Redesigning a minibinder against ribosomal protein uS8

Our target was bacterial uS8, a protein of the small ribosomal subunit: MANTNDPISDFLTRIRNAQIAHHSKVVMPGSKMRLGMAQILQRAGYVATAEFRNEGPQGVVELELRYDDADEPMITSLTRVSRPSRRVYVGVSEIPDVLNGLGIAILSTSKGLLTDKEARAAKVGGEVLCEIY

Our starting point was this 94-residue minibinder: GDERIEKMGEKFEEAVEKILKEALKEAGLTSPADLKFGEEVLRHPKAVMEDLIEDYYEELEKMSDEELEKVLEEQIELGRRQIKKALRMYKRAQ

Computed backbone of the complex, before any changes:
Amino acid sequence: MANTNDPISDFLTRIRNAQIAHHSKVVMPGSKMRLGMAQILQRAGYVATAEFRNEGPQGVVELELRYDDADEPMITSLTRVSRPSRRVYVGVSEIPDVLNGLGIAILSTSKGLLTDKEARAAKVGGEVLCEIY
Amino acid sequence: GDERIEKMGEKFEEAVEKILKEALKEAGLTSPADLKFGEEVLRHPKAVMEDLIEDYYEELEKMSDEELEKVLEEQIELGRRQIKKALRMYKRAQ
């Protein structure tokens, strides 16, 4: 089920599975990367909350999932782009525009985790981790 | 490798390509820009299937033909929802 060699794919898969099961929350082992990605999802409006709790040895990250008026998940697609087997790096001019701006990309940059729009505004490129819509 | 898994991947790609073509036609999205957007939409379900096959190959190998067919059907339905929602979002943004 979970891919322990790719913690970003594991993060995306846990959210995808929770949405399929129609859960209200997703809880996963904490990490700086997972919290950062969860916080991006929250500020982009895809999840309601993204919190870190000091539980267990590494803490936990908890996301509250959102569903629309038709009871459909707010997140339609989560796609891994850069993989450990094949990394994808872009400069500022190559930052992806996900579905003509209807979605987002998450990049790992020298300034931390940023969306495609934030990375363009900061004029930094980086590793394209995933795309969401 | 396992021919059943390769064929599952091929069947998936054919199914989502057909779903996109039908959905574009139903929505009246026929311009070159519309078709280009459609190609971008297909990237997403295809990437999810590729990741599923790459990451869970050993589990898939252990499945019966019926279990593999169920996985295929579930993935096609997920792709259908993704495609249709993306096209609705695109059309409303115009």

The site ran across the target's strand residues T76, S77, T79, E131 and Y133, and out to loops carrying M1, R83, L99, N100 and L102. From the binder's second helix, R43 and D51 formed salt bridges with target E131 and R83, H44 hydrogen-bonded to target T79, F37 lay against target L99 and N100, and Y56 reached target M1. The binder's third helix contributed Q82, K85, A86 and M89.

Keep in mind that every structure and outcome here was computed, not measured. Each round started from the best design so far, which I will call the reference.

1. We begin with M89I, in the binder's third helix. What it did to predicted binding was weaken it. The methionine had rested against target L102, and with isoleucine the binder could not be placed reliably. Perhaps a shorter side chain, branched near the backbone, could not match methionine's flexible reach. The starting design remained the reference.

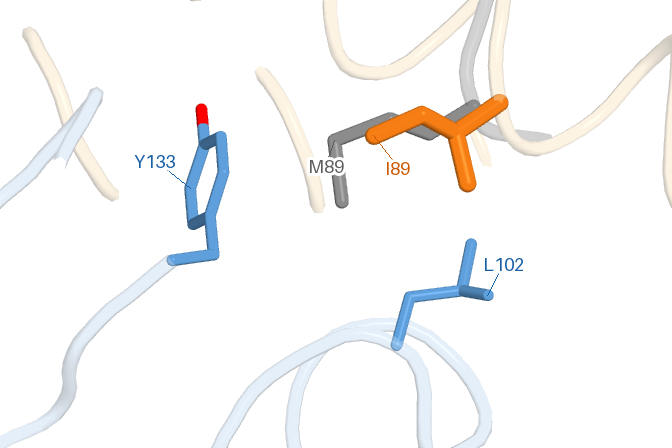
M89I beside target L102 and Y133, with the old side chain gray, the new one orange and target residues blue. Throughout, dashed lines are the polar contacts of just the one model drawn; the discussion ignores those that don't recur across predictions.

2. When R43L and E54M were made together in the second helix, predicted binding went down sharply. Binder R43 had paired with target E131, while E54 only grazed target R83 and S85. The variant had no dependable bound arrangement. Losing the salt bridge was a likely cost, although this round could not separate the two changes. Neither was kept.

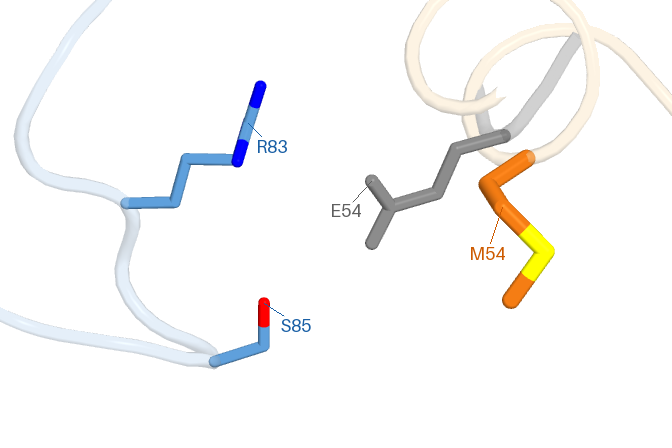
E54M near target R83 and S85, with the variant overlaid on the earlier design's pose.

3. Under H44F, also in the second helix, the modelled interaction was strongly favoured. Histidine had hydrogen-bonded to target T79 and leaned on E131 and Y133. Phenylalanine instead settled among target T79, V98, L99 and Y133. This largely hydrophobic patch apparently suited a nonpolar ring well enough to outweigh losing both that hydrogen bond and the one from binder K85 to target T76. This became the reference.

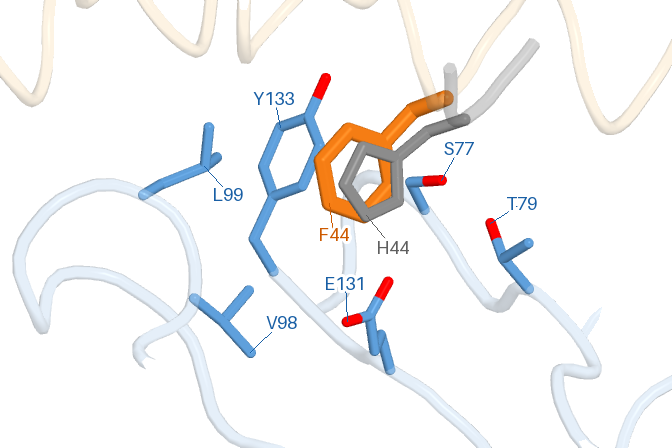
H44F among target T79, V98, L99, E131 and Y133.

4. With F44H and E54D in place, the binder was expected to bind far worse. The restored histidine met target E131 and Y133 but missed V98 and L99, and the shorter D54 lost glutamate's faint touch on target R83 and S85. Binder Q82 also lost its backbone hydrogen bond to target Y133. Given the previous round, removing phenylalanine probably explained much of the drop. The reference stood.

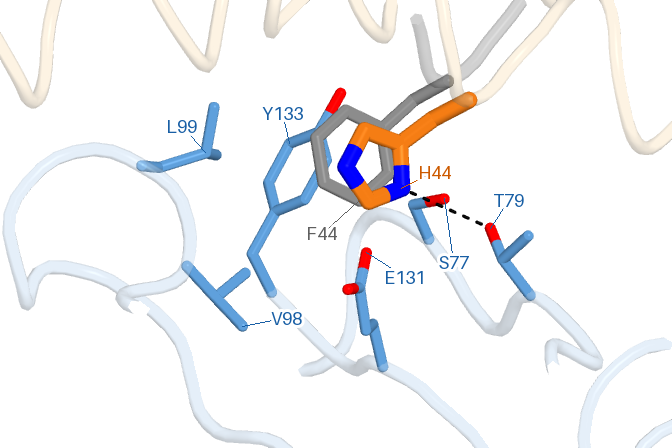
F44H with target V98, L99, E131 and Y133 around it.

5. Next came F44H, Y56L and M89W: a large predicted regression from the reference, and so discarded. Together they removed the phenyl ring from its patch, took away the tyrosine that hydrogen-bonded to the backbone of target M1, and put a bulky indole where methionine had met target L102. Any of these might have hurt, and no trustworthy complex emerged to tell us which.

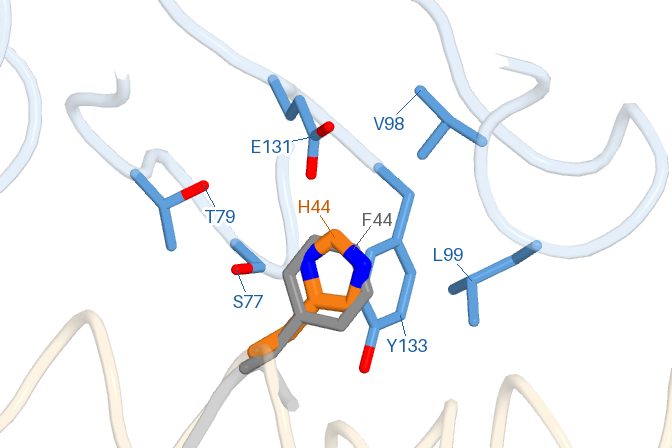
F44H and the target's T79, V98, L99 and Y133.

6. In the R43Y variant, computed recognition of the target was far poorer than in the reference. Arginine's salt bridge to target E131 gave way to glancing contacts with target T79, V81 and E131. Because this change came alone, we can assign the loss to position 43, where a neutral ring presumably could not replace a positive charge facing a carboxylate. Arginine stayed.

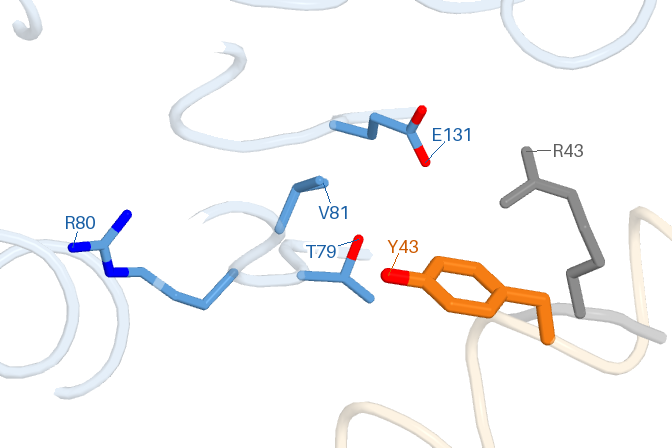
R43Y near target T79, R80, V81 and E131.

7. What R43Q and M89Q did to predicted binding was weaken it greatly. Binder Q43 made no lasting contact, whereas Q89 still lay against target L102, as methionine had. New hydrogen bonds from binder K85 to target T76 and the P73 backbone did not rescue the design. The missing salt bridge to target E131 was again the main suspect, and both changes were dropped.

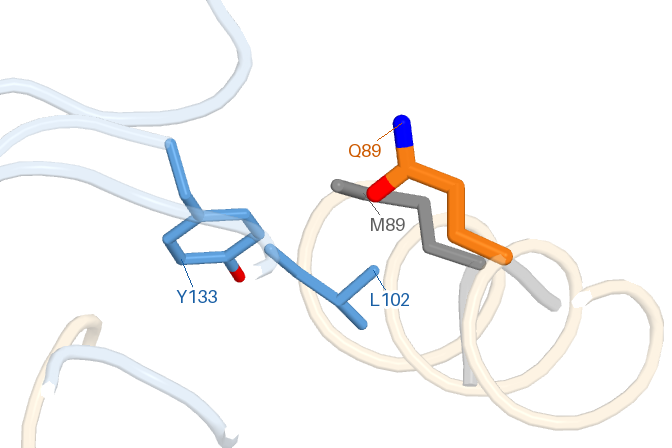
M89Q next to target L102 and Y133.

8. When Y56I and Q82N were made, predicted binding stayed about level. Isoleucine gave up the second helix's hydrogen bond to the backbone of target M1. In the third helix, asparagine preserved glutamine's contacts with target T76 and Y133 and added a hydrogen bond to the T76 backbone. Either loss and gain cancelled, or neither mattered much. The reference was left as it was.

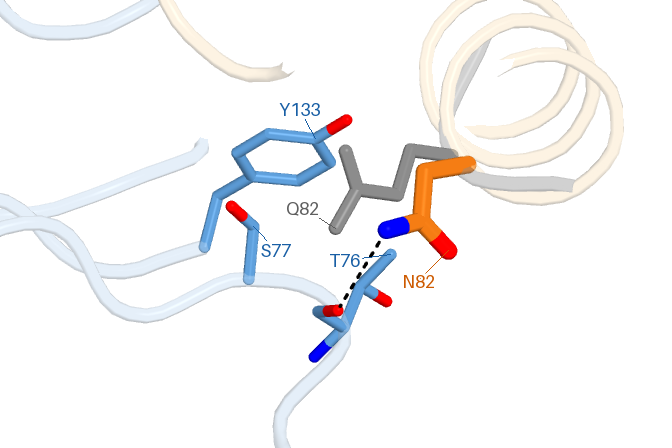
Q82N alongside target T76, S77 and Y133.

9. Under F44V, the modelled interaction was strongly disfavoured. Phenylalanine had spanned target T79, V98, L99 and Y133, and with valine the binder found no convincing placement. Notice that valine is hydrophobic too. The patch seemed to need the reach and broad face of a ring, and valine's lower preference for helices may have added to the cost. We kept F44.

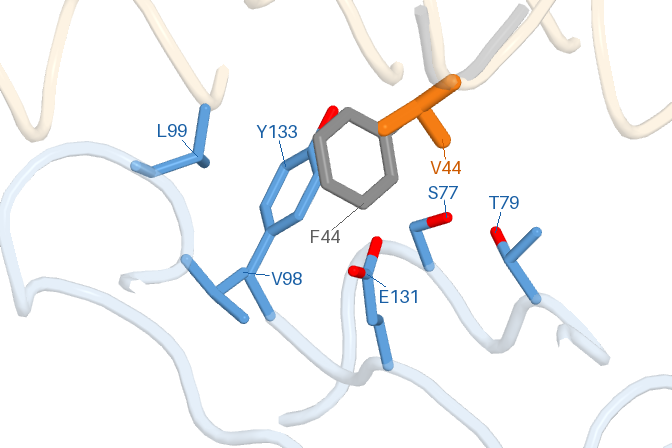
F44V facing target T79, V98, L99 and Y133.

10. With G1S, E40D and A86G in place, the binder was expected to bind better. Its first residue had no stable contact either way, and D40, in the second helix, touched target L99 as glutamate had. In the third helix, glycine largely gave up alanine's contact with target Y133. Meanwhile binder V41 gained packing against target L99 and Y133, and binder Q82 a hydrogen bond to target S77. Smaller side chains may have let the helices settle differently, but no single change could be credited. All three went into the reference.

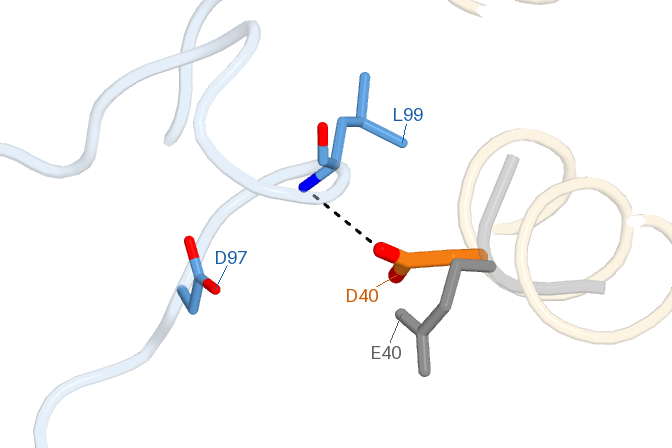
E40D beside target D97 and L99.

11. Then came V48G and D51N, both in the second helix: a predicted improvement on the reference. Valine had only brushed target T79, and glycine made no regular contact. Where aspartate had formed a salt bridge with target R83, asparagine lay against that arginine and hydrogen-bonded to it and to the backbone of target R80. An amide can donate hydrogen bonds as well as accept them, which may have suited this spot, although room freed by glycine could also have helped. Both were carried forward.

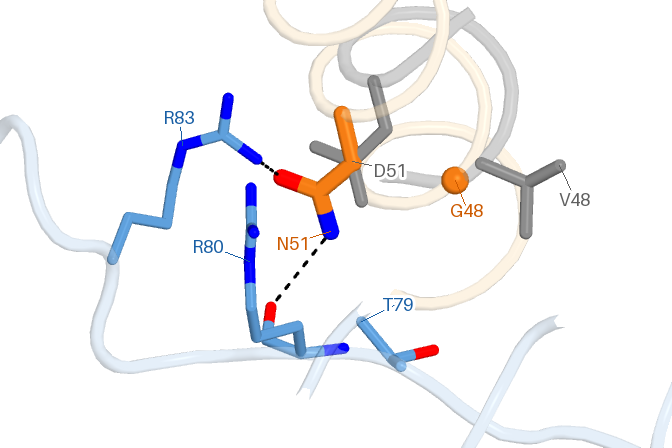
D51N and V48G with target T79, R80 and R83.

12. When D40F, Q82N and G86Y were made, predicted binding fell steeply, and the variant was set aside. Binder D40 had touched target L99, Q82 had lain along target T76 and S77, and G86 had just reached target Y133. The new complex was too uncertain to read. Since Q82N had been tolerated in round 8, crowding by one or both new rings seemed the likelier cause.

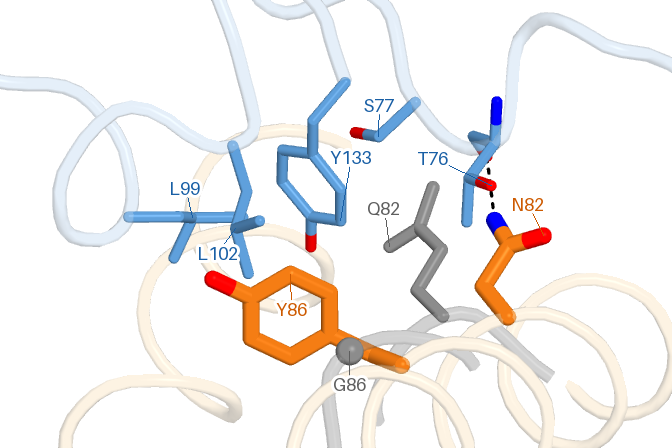
Q82N and G86Y near target T76, S77, L102 and Y133.

13. What E54D and Q82E did to predicted binding was leave it roughly as it was. Binder E54 had by now acquired a salt bridge to target R83 and a hydrogen bond to S85, while the shorter aspartate scarcely reached R83. Binder E82 lost glutamine's packing on target T76, but hydrogen-bonded to S77 and kept the backbone bond to Y133. These effects may have balanced. Neither change was adopted.

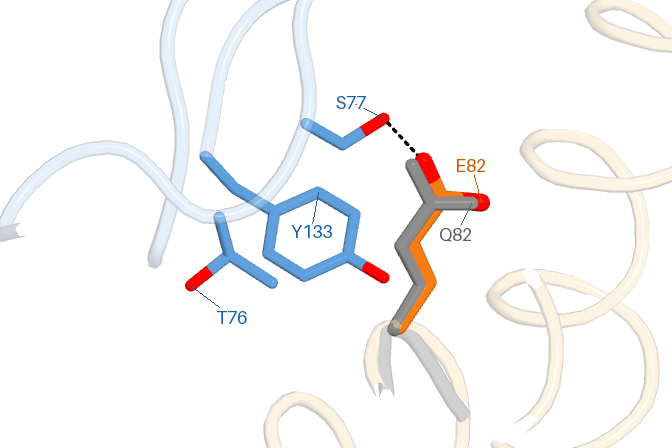
Q82E beside target T76, S77 and Y133.

14. When F37V, F44P and E59D went into the second helix, predicted binding dropped a long way. Binder F37 had covered target L99, N100 and L102, F44 had filled its patch, and E59 had only skimmed target M1. No credible bound structure resulted. Two rings were gone, and proline tends to disrupt helices, so both packing and shape may have suffered. The reference held.

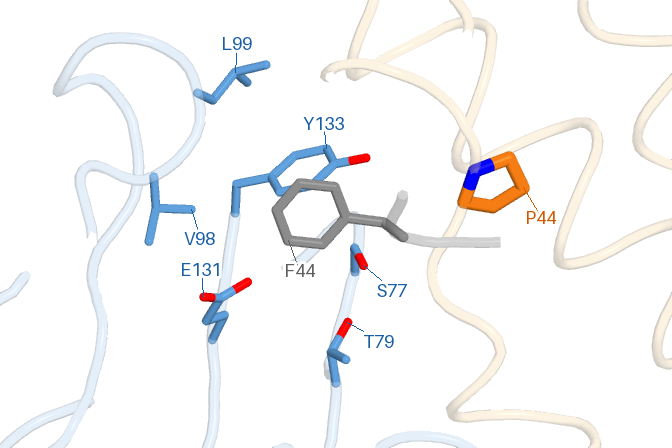
F44P amid target V98, L99, E131 and Y133.

15. Under K18I, A47G and N51D, the modelled interaction was disfavoured. Binder position 18, in the first helix, stayed off the interface, and position 47 remained marginal near target T79. Aspartate recovered the salt bridge to target R83 but lost asparagine's bond to the R80 backbone. Binder F44 also lost target V98, and binder Y56 let go of target M1. This fitted a preference for the amide without isolating it, and nothing was kept.

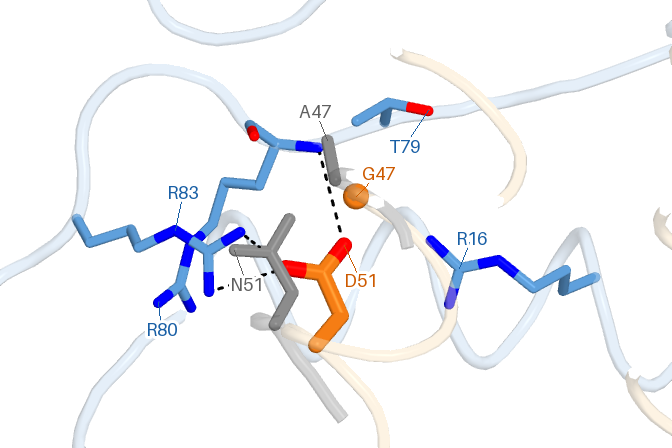
N51D and A47G near target R16, T79, R80 and R83.

16. With F44N, D55L and Q82E in place, the binder was expected to bind far worse. Binder N44 hydrogen-bonded to target S77 and T79 but abandoned V98 and L99. Further along the second helix, L55 traded a salt bridge with target R83 for faint contacts with N3, D6 and S9. Binder E82 behaved as in round 13, so the lost hydrophobic packing and charge pairing were the more probable causes. The reference was unchanged.

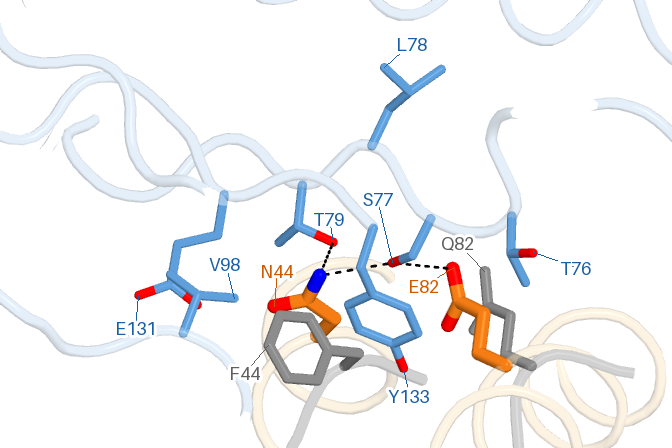
F44N and Q82E with target S77, T79, V98 and Y133.

The best design overall was therefore the one from round 11, carrying G1S, E40D, H44F, V48G, D51N and A86G. Its interface was confidently modelled, and it was predicted to bind far better than the start: SDERIEKMGEKFEEAVEKILKEALKEAGLTSPADLKFGEDVLRFPKAGMENLIEDYYEELEKMSDEELEKVLEEQIELGRRQIKKGLRMYKRAQ

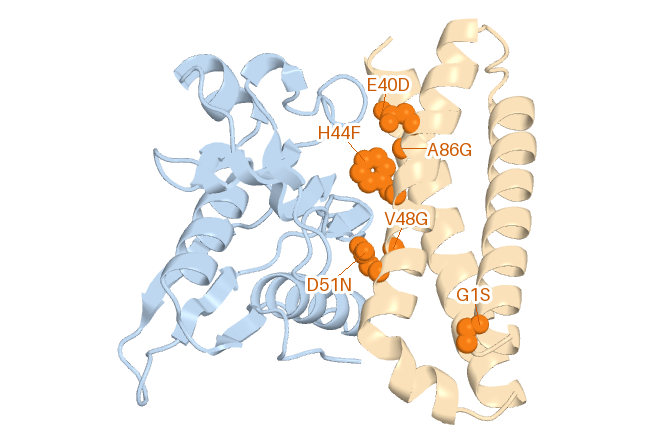
The whole final complex, with the target pale blue, the binder pale orange and side chains that differ from the start as orange spheres.

So what did this target want from a binder? Most clearly, the predictions favoured phenylalanine at binder position 44, against target V98, L99 and Y133, and arginine at 43, opposite target E131. Methionine at 89 was preferred to isoleucine beside target L102, a residue that binder F37 also covered. Around target R83, the favoured design placed a polar cluster of N51, E54 and D55. It also had smaller residues at binder positions 40, 48 and 86, though these, like N51, were supported only in combination. Binder position 82 appeared to accept several polar side chains along target T76 and S77.

The predictions argued against a small or polar residue at binder position 44, against removing the positive charge at 43 and, more tentatively, against bulky rings at 40 and 86. Extra hydrogen bonds did not make up for designs that gave away the central ring or the salt bridge beside it.